What a helical, arginine-studded surface asks of a nanobody

How do you hold on to a surface that is greasy in one spot and charged in the next? The target here is a HEPN domain-containing protein from a Euryarchaeota archaeon, and the site is built from helices. Small and oily residues (Ala19, Ile20, Leu23) sit among arginines (Arg16, Arg22, Arg124), glutamates (Glu27, Glu117) and the polar or aromatic Gln15 and Trp11. A binder must cover the oily patches without stranding the charges. Everything said here about structure and binding comes from computation, not from laboratory measurement, so whether any design really binds is unknown.

The target's sequence: MAIRPETKVWWGQAQRDFAIARLTHGERAYDAAVFFCEQASQKALKALILHRTAKMPPRIHNLPELGRLVGVPAKLSRFLAELQPHYIRTRYPDAAGAVTNKIYDGRLSLHFQRGTEKVLDWVRSRLR

The binder is a nanobody, a single antibody domain that reaches out with three loops, CDR1 to CDR3. Its residues are numbered sequentially along the chain.

The starting binder: EVQLVESGGGLVQAGGSLRLSCVASGITLSGDLLAWYRQPPGNERDWVATIYRSRTAYADSVKGRFTVSRDNAKNTLYLQMNSLEPEDTATYYCWDIDNNIWGQGTLVTVSS

Structure prediction before any mutation:
């Protein structure tokens, strides 16, 4: 099945966001790296929803719900639940308690990057 | 059809150096966001390095030994690999992320 132009946009943006996560991690901006991991995961799942339904992706920011809508494996569902709180924390520093650099370090950033890569790999296999 | 073609792989002794090249056939490497990945024998493909304009990032395992660079005039992406170790043995792939185009890979073998 050919990938529709709209799906390519969402998928391409997911891949771009993940590459930016790696760049920001290398610059030791670990909160930004986690922000881009969450964005990449969200956009990848929305690309798959669009691919399967031919409808605009929902305005849902809940990663576990998006994962359930496309049927991610249990291990990825748990990862998405782990990543979900960072949707708010990386966008709204006051919600994260004002000192985000004490919450996010290189180890945590790498952890989320590894999981996000698995999400993207899983979605890629389903876009065929 | 557009393809990326890697070259410069081969057999090298530990401590040696290689420079990999990646060129596009049919179009310019016009994407700003480019990467190198590698697949060790029997393993999954691992990220090596990313370049976005002047910004670069490297996997911890290659930091300080590998350098990614781009020559827009030659439409070529490079990976300079120094102080090679047996663990660097892999097939190396280039990826134009903006255009979602992968190369076919070039084998690097590092002997002890």
């Amino acid at each position: 099945m050919a990938i529709r132009p709209e799906t390519k946009v969402w998928w391409g943006q997911a891949q771009r966001d993940f590459a930016i996560a790696r760049l920001t991690h290398g610059e030791r901006a670990y909160d930004a790296a986690v922000f881009f991991c969450e964005q990449a995961s969200q956009k990848a799942l929305k690309a798959l929803i669009l691919h399967r339904t031919a409808k605009m992706p929902p305005r849902i920011h809940n990663l576990p719900e998006l994962g359930r809508l496309v049927g991610v494996p249990a291990k990825l569902s748990r990862f998405l639940a782990e990543l979900q709180p960072h949707y708010i924390r990386t966008r709204y520093p006051d919600a994260a308690g004002a000192v985000t650099n004490k919450i996010y370090d290189g180890r945590l950033s790498l952890h989320f990057q590894r999981g996000t890569e698995k999400v993207l790999d899983w979605v890629r296999s389903r876009l065929r | 059809e557009v393809q990326l073609v890697e070259s410069g792989g081969g057999l090298v002794q530990a401590g040696g150096s290689l420079r990999l090249s990646c060129v596009a056939s049919g179009i310019t490497l016009s994407g700003d966001l480019l990467a190198w990945y590698r697949q060790p024998p029997g393993n999954e493909r691992d990220w090596v390095a990313t370049i976005y304009r002047s910004r670069t990032a490297y996997a911890d395992s290659v930091k300080g030994r590998f350098t990614v660079s781009r020559d827009n005039a030659k439409n070529t992406l490079y990976l300079q690999m120094n102080s090679l170790e047996p663990e660097d043995t892999a097939t190396y792939y280039c990826w134009d992320i903006d255009n979602n185009i992968w190369g076919q890979g070039t084998l690097v073998t590092v002997s002890s």

In the starting model, the binder's Leu33 in CDR1 rests against the target's Arg16 and Ala19. In CDR2, Tyr52 hydrogen-bonds to Arg16 and covers Leu23, Arg55 pairs with the oppositely charged Glu27, and Thr50 and Ala57 touch Leu23. In CDR3, Trp95 and Ile97 lie on Gln15, and Asp98 forms a salt bridge with Arg16. This is the first parent, the design that each new one must beat.

Suppose we change CDR2 and CDR3 together, with Thr50Leu, Trp95Gln and Asn100Asp. Where does this design stand relative to the parent in binding the target? It is predicted to be ahead, and all three edits carry forward. Leu50 now reaches Ala19 and Arg22 as well as Leu23, Gln95 swaps the tryptophan's packing for a hydrogen bond to Gln15, and Asp100 gains a hydrogen bond to Trp11 where Asn100 made only slight contact. Polar partners for polar residues may be part of the reason, but the three edits arrive together and none can claim the credit.

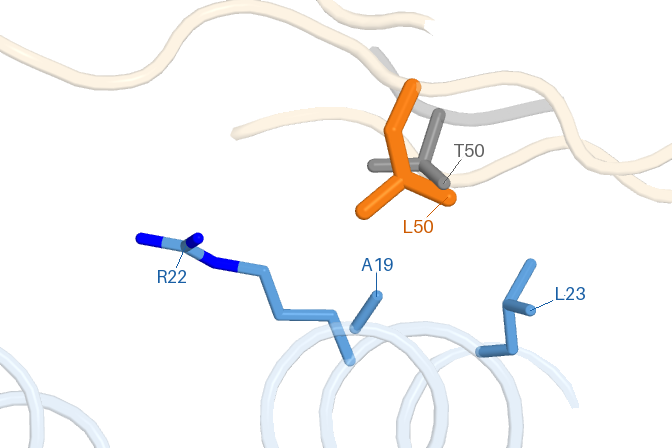
Thr50Leu beside the target's Ala19, Arg22 and Leu23, with the old side chain gray, the new one orange and the target's residues blue. In every panel, a dashed line is a polar contact in that particular model; a bond that most other predictions lack is treated as absent in the text.

Next, Ala57 in CDR2, which touches the target's Arg22 and Leu23. How does the Ala57Gly design compare with the parent in affinity? The two are predicted to match closely, and the parent stays. Glycine has no side chain, and only a faint contact with Leu23 remains. The inference is that alanine's single methyl group contributes little here.

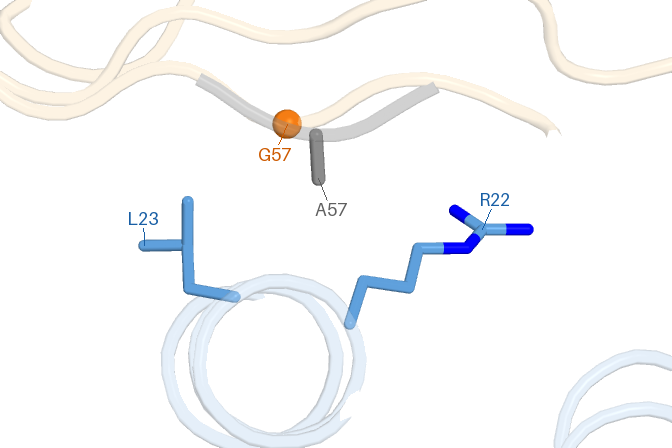
Ala57Gly beside the target's Arg22 and Leu23.

Now three CDR2 edits at once: Leu50Phe, Tyr52Arg and Arg55Asn. Better binder, worse binder, or equivalent? Far worse, by prediction, and the parent stays. The model finds no dependable placement for the new side chains. In the parent, Tyr52 bonds to Arg16 and Arg55 pairs with Glu27. The edits put a positive charge where the tyrosine met an arginine and remove the charge that answered the glutamate, which plausibly hurts, though the bulkier Phe50 could also be to blame.

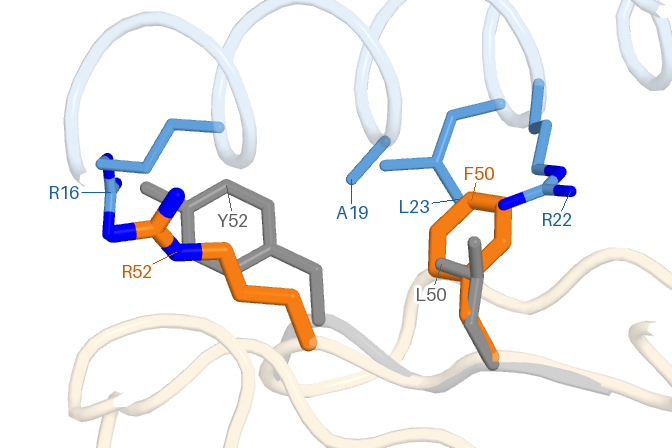
Leu50Phe and Tyr52Arg, laid onto the parent's pose, near the target's Arg16, Ala19, Arg22 and Leu23.

What about making CDR2 larger and oilier, with Thr56Trp and Ala57Ile? Would this design hurt the binder's grip on the target? Yes, the prediction is a much weaker one, and neither edit is kept. Thr56 only grazes Leu23 in the parent, while Ala57 lies against Arg22 and Leu23; the edited pair has no reliable pose. Both new side chains are much bigger than the old, so crowding is a fair guess, but this design cannot say which one crowds.

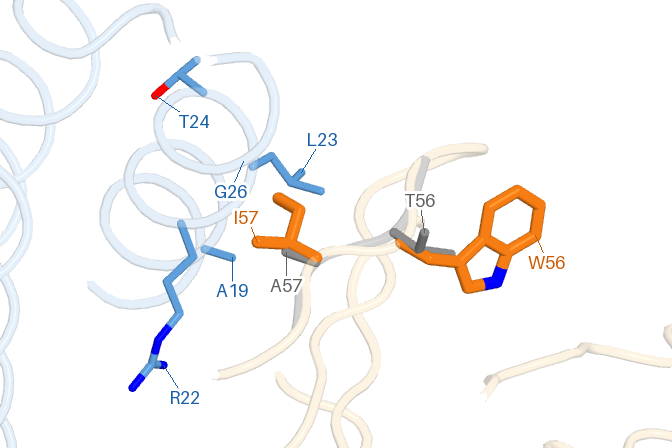
Thr56Trp and Ala57Ile, laid onto the parent's pose, near the target's Ala19, Arg22, Leu23, Thr24 and Gly26.

A single edit asks a sharper question. Where does Ala57Val alone stand relative to the parent? Far behind, according to the prediction, so Ala57 remains. The parent's contacts with Arg22 and Leu23 give way to a placement the model cannot settle. Glycine was tolerated here and valine is not, which suggests that the space beside residue 57 is tight.

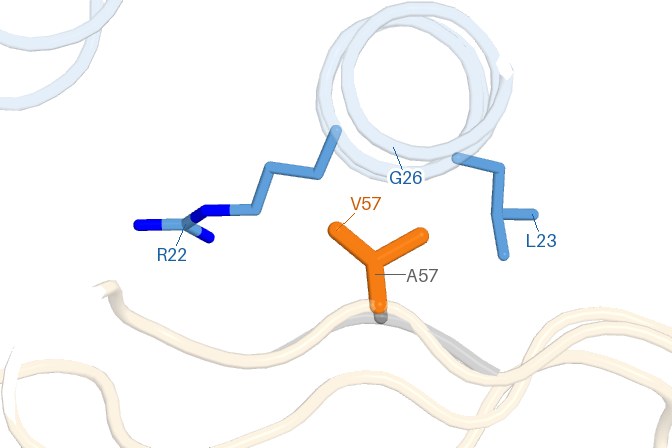
Ala57Val, laid onto the parent's pose, near the target's Arg22, Leu23 and Gly26.

Consider Thr56Leu in CDR2 together with Gln95Thr and Ile97Thr in CDR3. How does this design compare with the parent in affinity? It is expected to fall far short, and the parent stands. Gln95 had hydrogen-bonded to the target's Gln15 and Ile97 had packed against the same residue; no trustworthy pose replaces them. Threonine is shorter than glutamine and less oily than isoleucine, so both contacts may suffer, but the edits are not separated.

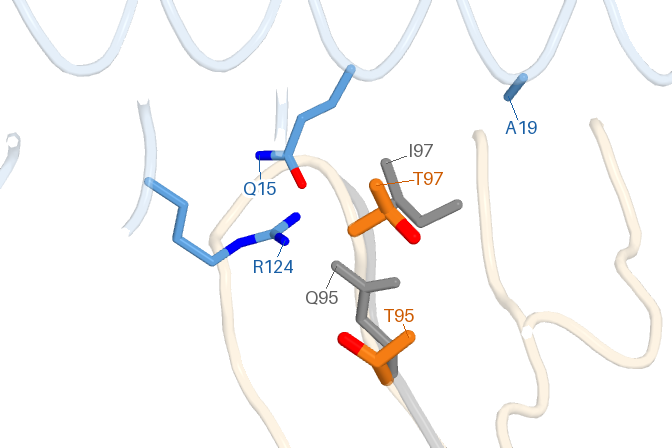
Gln95Thr and Ile97Thr, laid onto the parent's pose, near the target's Gln15, Ala19 and Arg124.

Back to Tyr52, which bonds to the target's Arg16 and covers Leu23. Evaluate Tyr52Lys: better, worse, or equivalent? Much worse, the model predicts, and the tyrosine stays. The whole binder settles in a different pose, with Lys52 against Leu23 and Glu27 and the bond to Arg16 gone. A likely reason is that lysine's positive charge is a poor neighbor for an arginine.

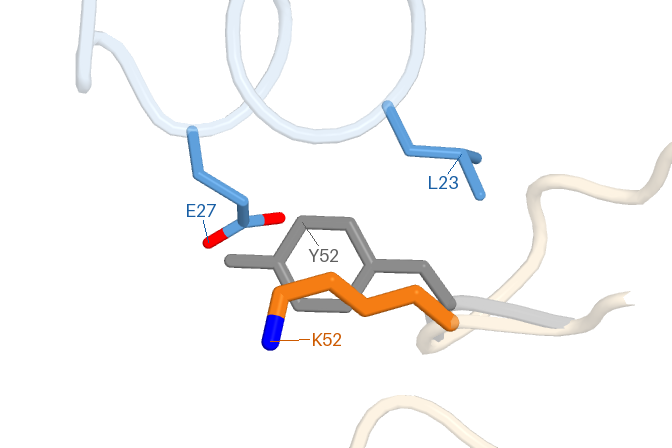
Tyr52Lys near the target's Leu23 and Glu27, with the old binder laid onto the new pose.

The same kind of swap can be put to CDR3, where Ile97 packs on Gln15. Would Ile97Lys hurt the binder's grip? Yes, the computed effect is a severe weakening, and Ile97 stays. No confident arrangement emerges for the lysine. The inference is that an oily side chain suits this spot and a charged one does not, especially with Arg16 and Arg22 nearby.

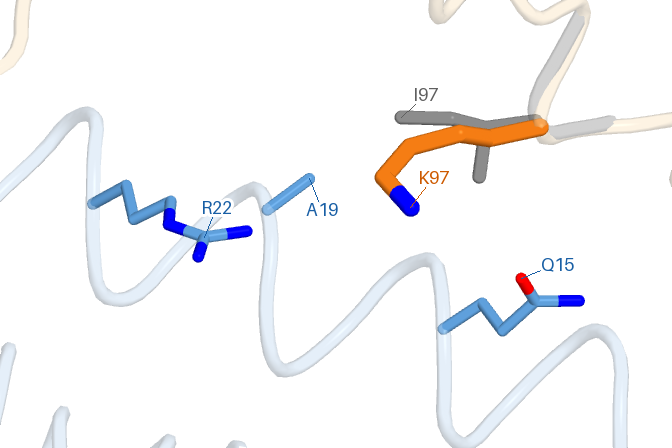
Ile97Lys, laid onto the parent's pose, near the target's Gln15, Ala19 and Arg22.

Try two branched side chains in CDR2, Leu50Ile and Ala57Val. Where does this design stand relative to the parent? Far behind, in the model's judgment, and neither edit is kept. The parent's packing on Ala19, Arg22 and Leu23 is not reliably reproduced. Valine at 57 was already harmful alone, so it may account for the loss; what Ile50 does by itself stays unknown.

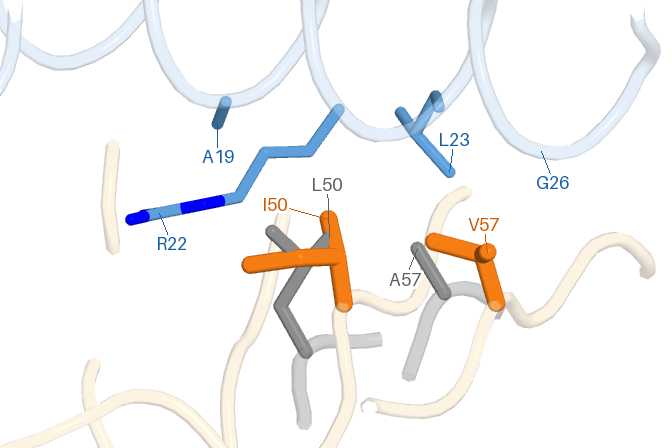
Leu50Ile and Ala57Val near the target's Ala19, Arg22, Leu23 and Gly26.

Isoleucine can also go to two other places: Leu33Ile in CDR1 and Thr56Ile in CDR2. How does this design compare with the parent in affinity? It is predicted to outperform it, and both edits carry forward. Ile33 keeps the contacts with Arg16 and Ala19, and Ile56 still only grazes Leu23. Elsewhere, Tyr52 now also covers Ile20, while Ala57 lets go of Arg22. A little more oily contact may help, but the two edits share the result.

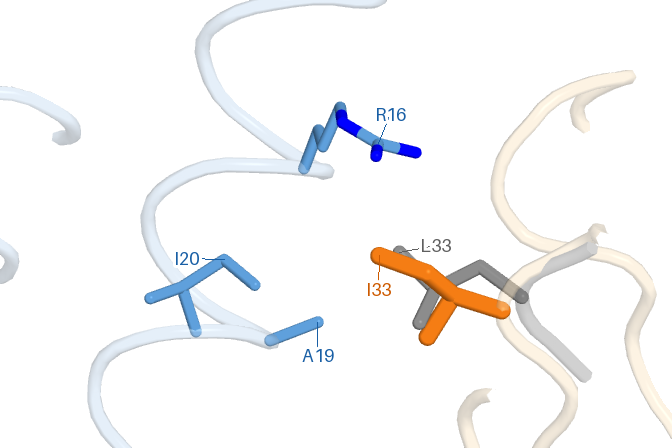
Leu33Ile near the target's Arg16, Ala19 and Ile20.

From this new parent, take Ile33Trp, Ile56Tyr and Asp100Gln. Better, worse, or equivalent? Far worse, by prediction, and the parent holds. Asp100 now hydrogen-bonds to Trp11 and Gln15 and forms a salt bridge with Arg124. Glutamine carries no charge to keep that bridge, and the two aromatic rings are bulky; any of these could explain why no dependable pose appears.

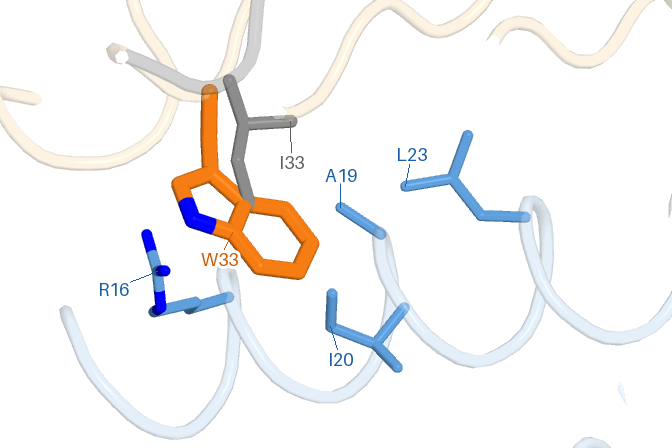
Ile33Trp, laid onto the parent's pose, near the target's Arg16, Ala19, Ile20 and Leu23.

Now CDR3 alone, with Ile97Lys and Asp100Glu. Would this pair hurt the binder's grip? Yes, a large loss is predicted, and neither edit stays. The packing on Gln15 and the network around Asp100 both lose their confident placement. Lys97 was damaging alone in an earlier parent, so it is a natural suspect, but the glutamate's share is hidden here.

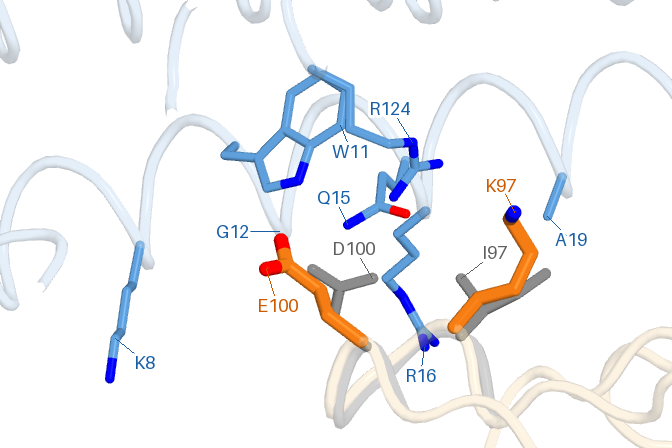
Ile97Lys and Asp100Glu, laid onto the parent's pose, near the target's Trp11, Gln15, Arg16 and Arg124.

If position 52 likes to cover oily residues, what of an oily side chain with no ring? Where does Tyr52Ile stand relative to the parent? Far behind, the model suggests, so Tyr52 remains. The tyrosine packs on Ile20 and Leu23 and also bonds to Arg16. Isoleucine can offer grease but no hydrogen bond, which probably matters beside an arginine.

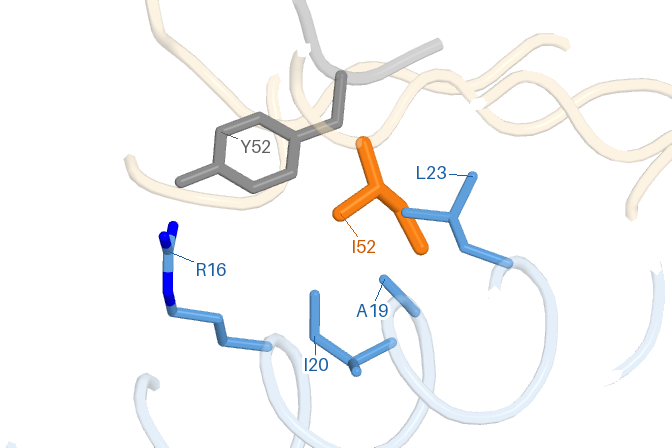
Tyr52Ile, laid onto the parent's pose, near the target's Arg16, Ala19, Ile20 and Leu23.

Here is the glutamate question on its own: how does Asp100Glu compare with the parent in affinity? It is predicted to fall far short, and the aspartate stays. Glu100 merely brushes Lys8, Gly12 and Gln15, and the links to Trp11 and Arg124 vanish. The charge is the same and only the length differs, so the longer side chain seems to fit this pocket of contacts badly.

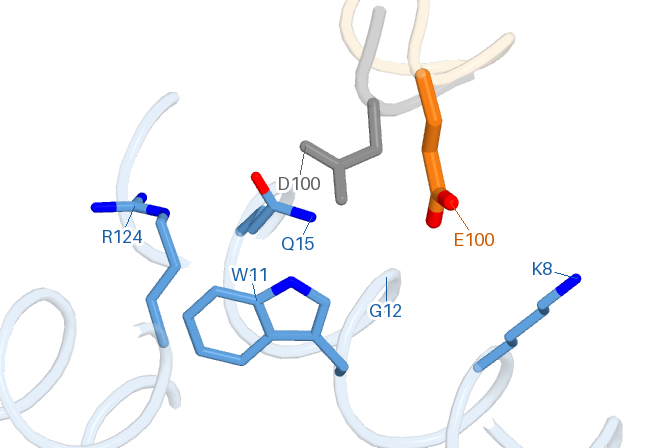
Asp100Glu near the target's Lys8, Trp11, Gly12, Gln15 and Arg124.

Leu50 touches the target's Ala19 and Arg22 in the current parent. Evaluate Leu50Thr, which restores the starting residue: better, worse, or equivalent? Better, by prediction, and Thr50 carries forward. It touches Leu23 instead, and Tyr37 of the binder loses its hydrogen bond to Arg22. These contacts do not explain the gain. They do warn us that Leu50 need not have been what helped when it first came in with two other edits.

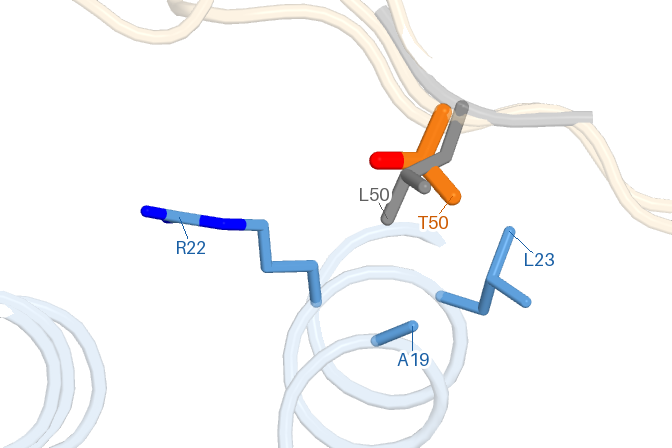
Leu50Thr near the target's Ala19, Arg22 and Leu23.

Three CDR3 edits come next: Ile97Tyr, Asp98Glu and Asp100Ser. Would this design hurt the binder's grip? Yes, the model expects a far weaker one, and the parent stays. Ile97 had packed on Gln15, Asp98 had paired with Arg16, and Asp100 had bonded to Trp11 and Gln15; none of these has a confident replacement. Serine gives up a negative charge and tyrosine adds bulk, but the blame cannot be divided.

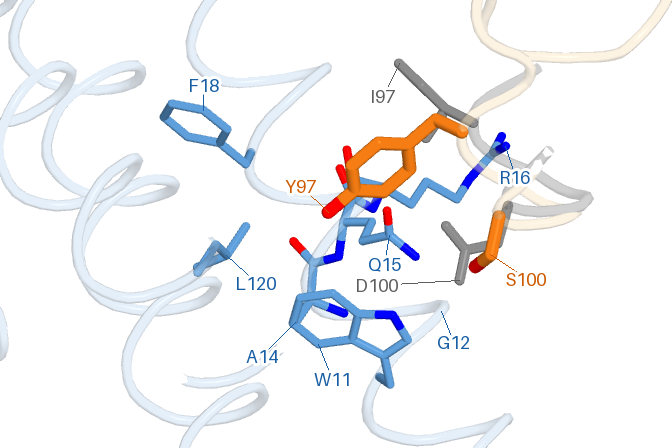
Ile97Tyr and Asp100Ser, laid onto the parent's pose, near the target's Trp11, Gln15, Arg16 and Leu120.

Lastly, three gentler swaps: Tyr52His, Arg55Gln and Ile97Leu. Where does this design stand relative to the parent? Far behind, as predicted, and none is kept. His52 keeps Leu23 but loses Arg16 and Ile20, Gln55 touches Glu27 without a salt bridge, and Leu97 makes only glancing contacts. Tyr37 regains its bond to Arg22, yet Asp100 loses Trp11. Losing the charge pair is one plausible cause among several.

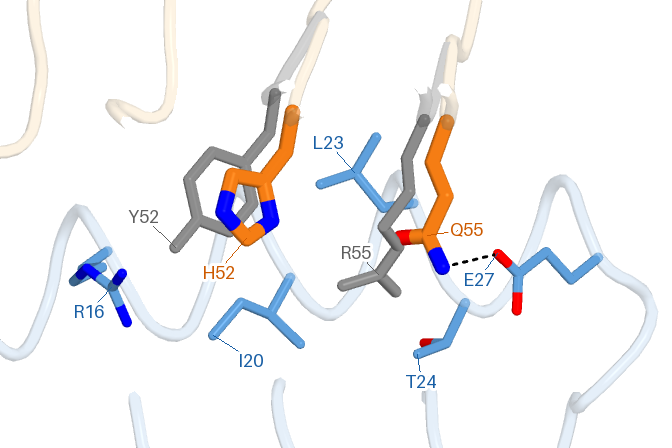
Tyr52His and Arg55Gln near the target's Arg16, Ile20, Leu23, Thr24 and Glu27.

The best design is therefore the parent that came out of Leu50Thr. Compared with the starting binder it carries Leu33Ile, Thr56Ile, Trp95Gln and Asn100Asp, and it is predicted to bind far better.

The final binder: EVQLVESGGGLVQAGGSLRLSCVASGITLSGDILAWYRQPPGNERDWVATIYRSRIAYADSVKGRFTVSRDNAKNTLYLQMNSLEPEDTATYYCQDIDNDIWGQGTLVTVSS

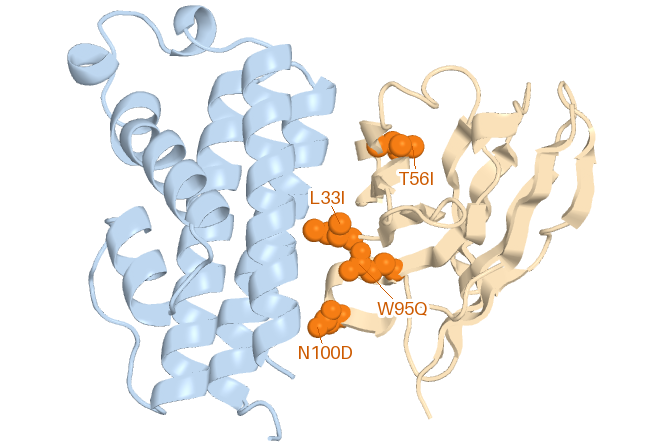
The whole final complex, with the target pale blue, the binder pale orange and the side chains that differ from the start shown as orange spheres.

So what does this target want from a binder? The predictions favor a tyrosine at 52, able to cover Ile20 and Leu23 while bonding to Arg16; lysine and isoleucine each failed there alone, and arginine and histidine failed in company. They favor aspartate at 100, facing Trp11 and Gln15, since even glutamate failed alone. Position 97 wants an oily side chain on Gln15: lysine failed alone, while threonine, tyrosine and leucine failed only alongside other edits, so isoleucine's exact shape is a weaker lesson. Position 57 should stay small, alanine or glycine, because valine alone was too much.

Other lessons keep their doubt. Arg55 opposite Glu27 and Asp98 opposite Arg16 make sensible charge pairs, but they were changed only in groups. Threonine at 50 is favored over leucine in the later parent, for reasons the contacts do not show. Isoleucine at 33 and 56 and glutamine at 95 arrived in winning combinations, so their separate worth is unknown. What the predictions advise against is positive charge at 52 or 97 and added bulk at 57; large aromatics at 33 or 56 look risky too, though they were never tried alone.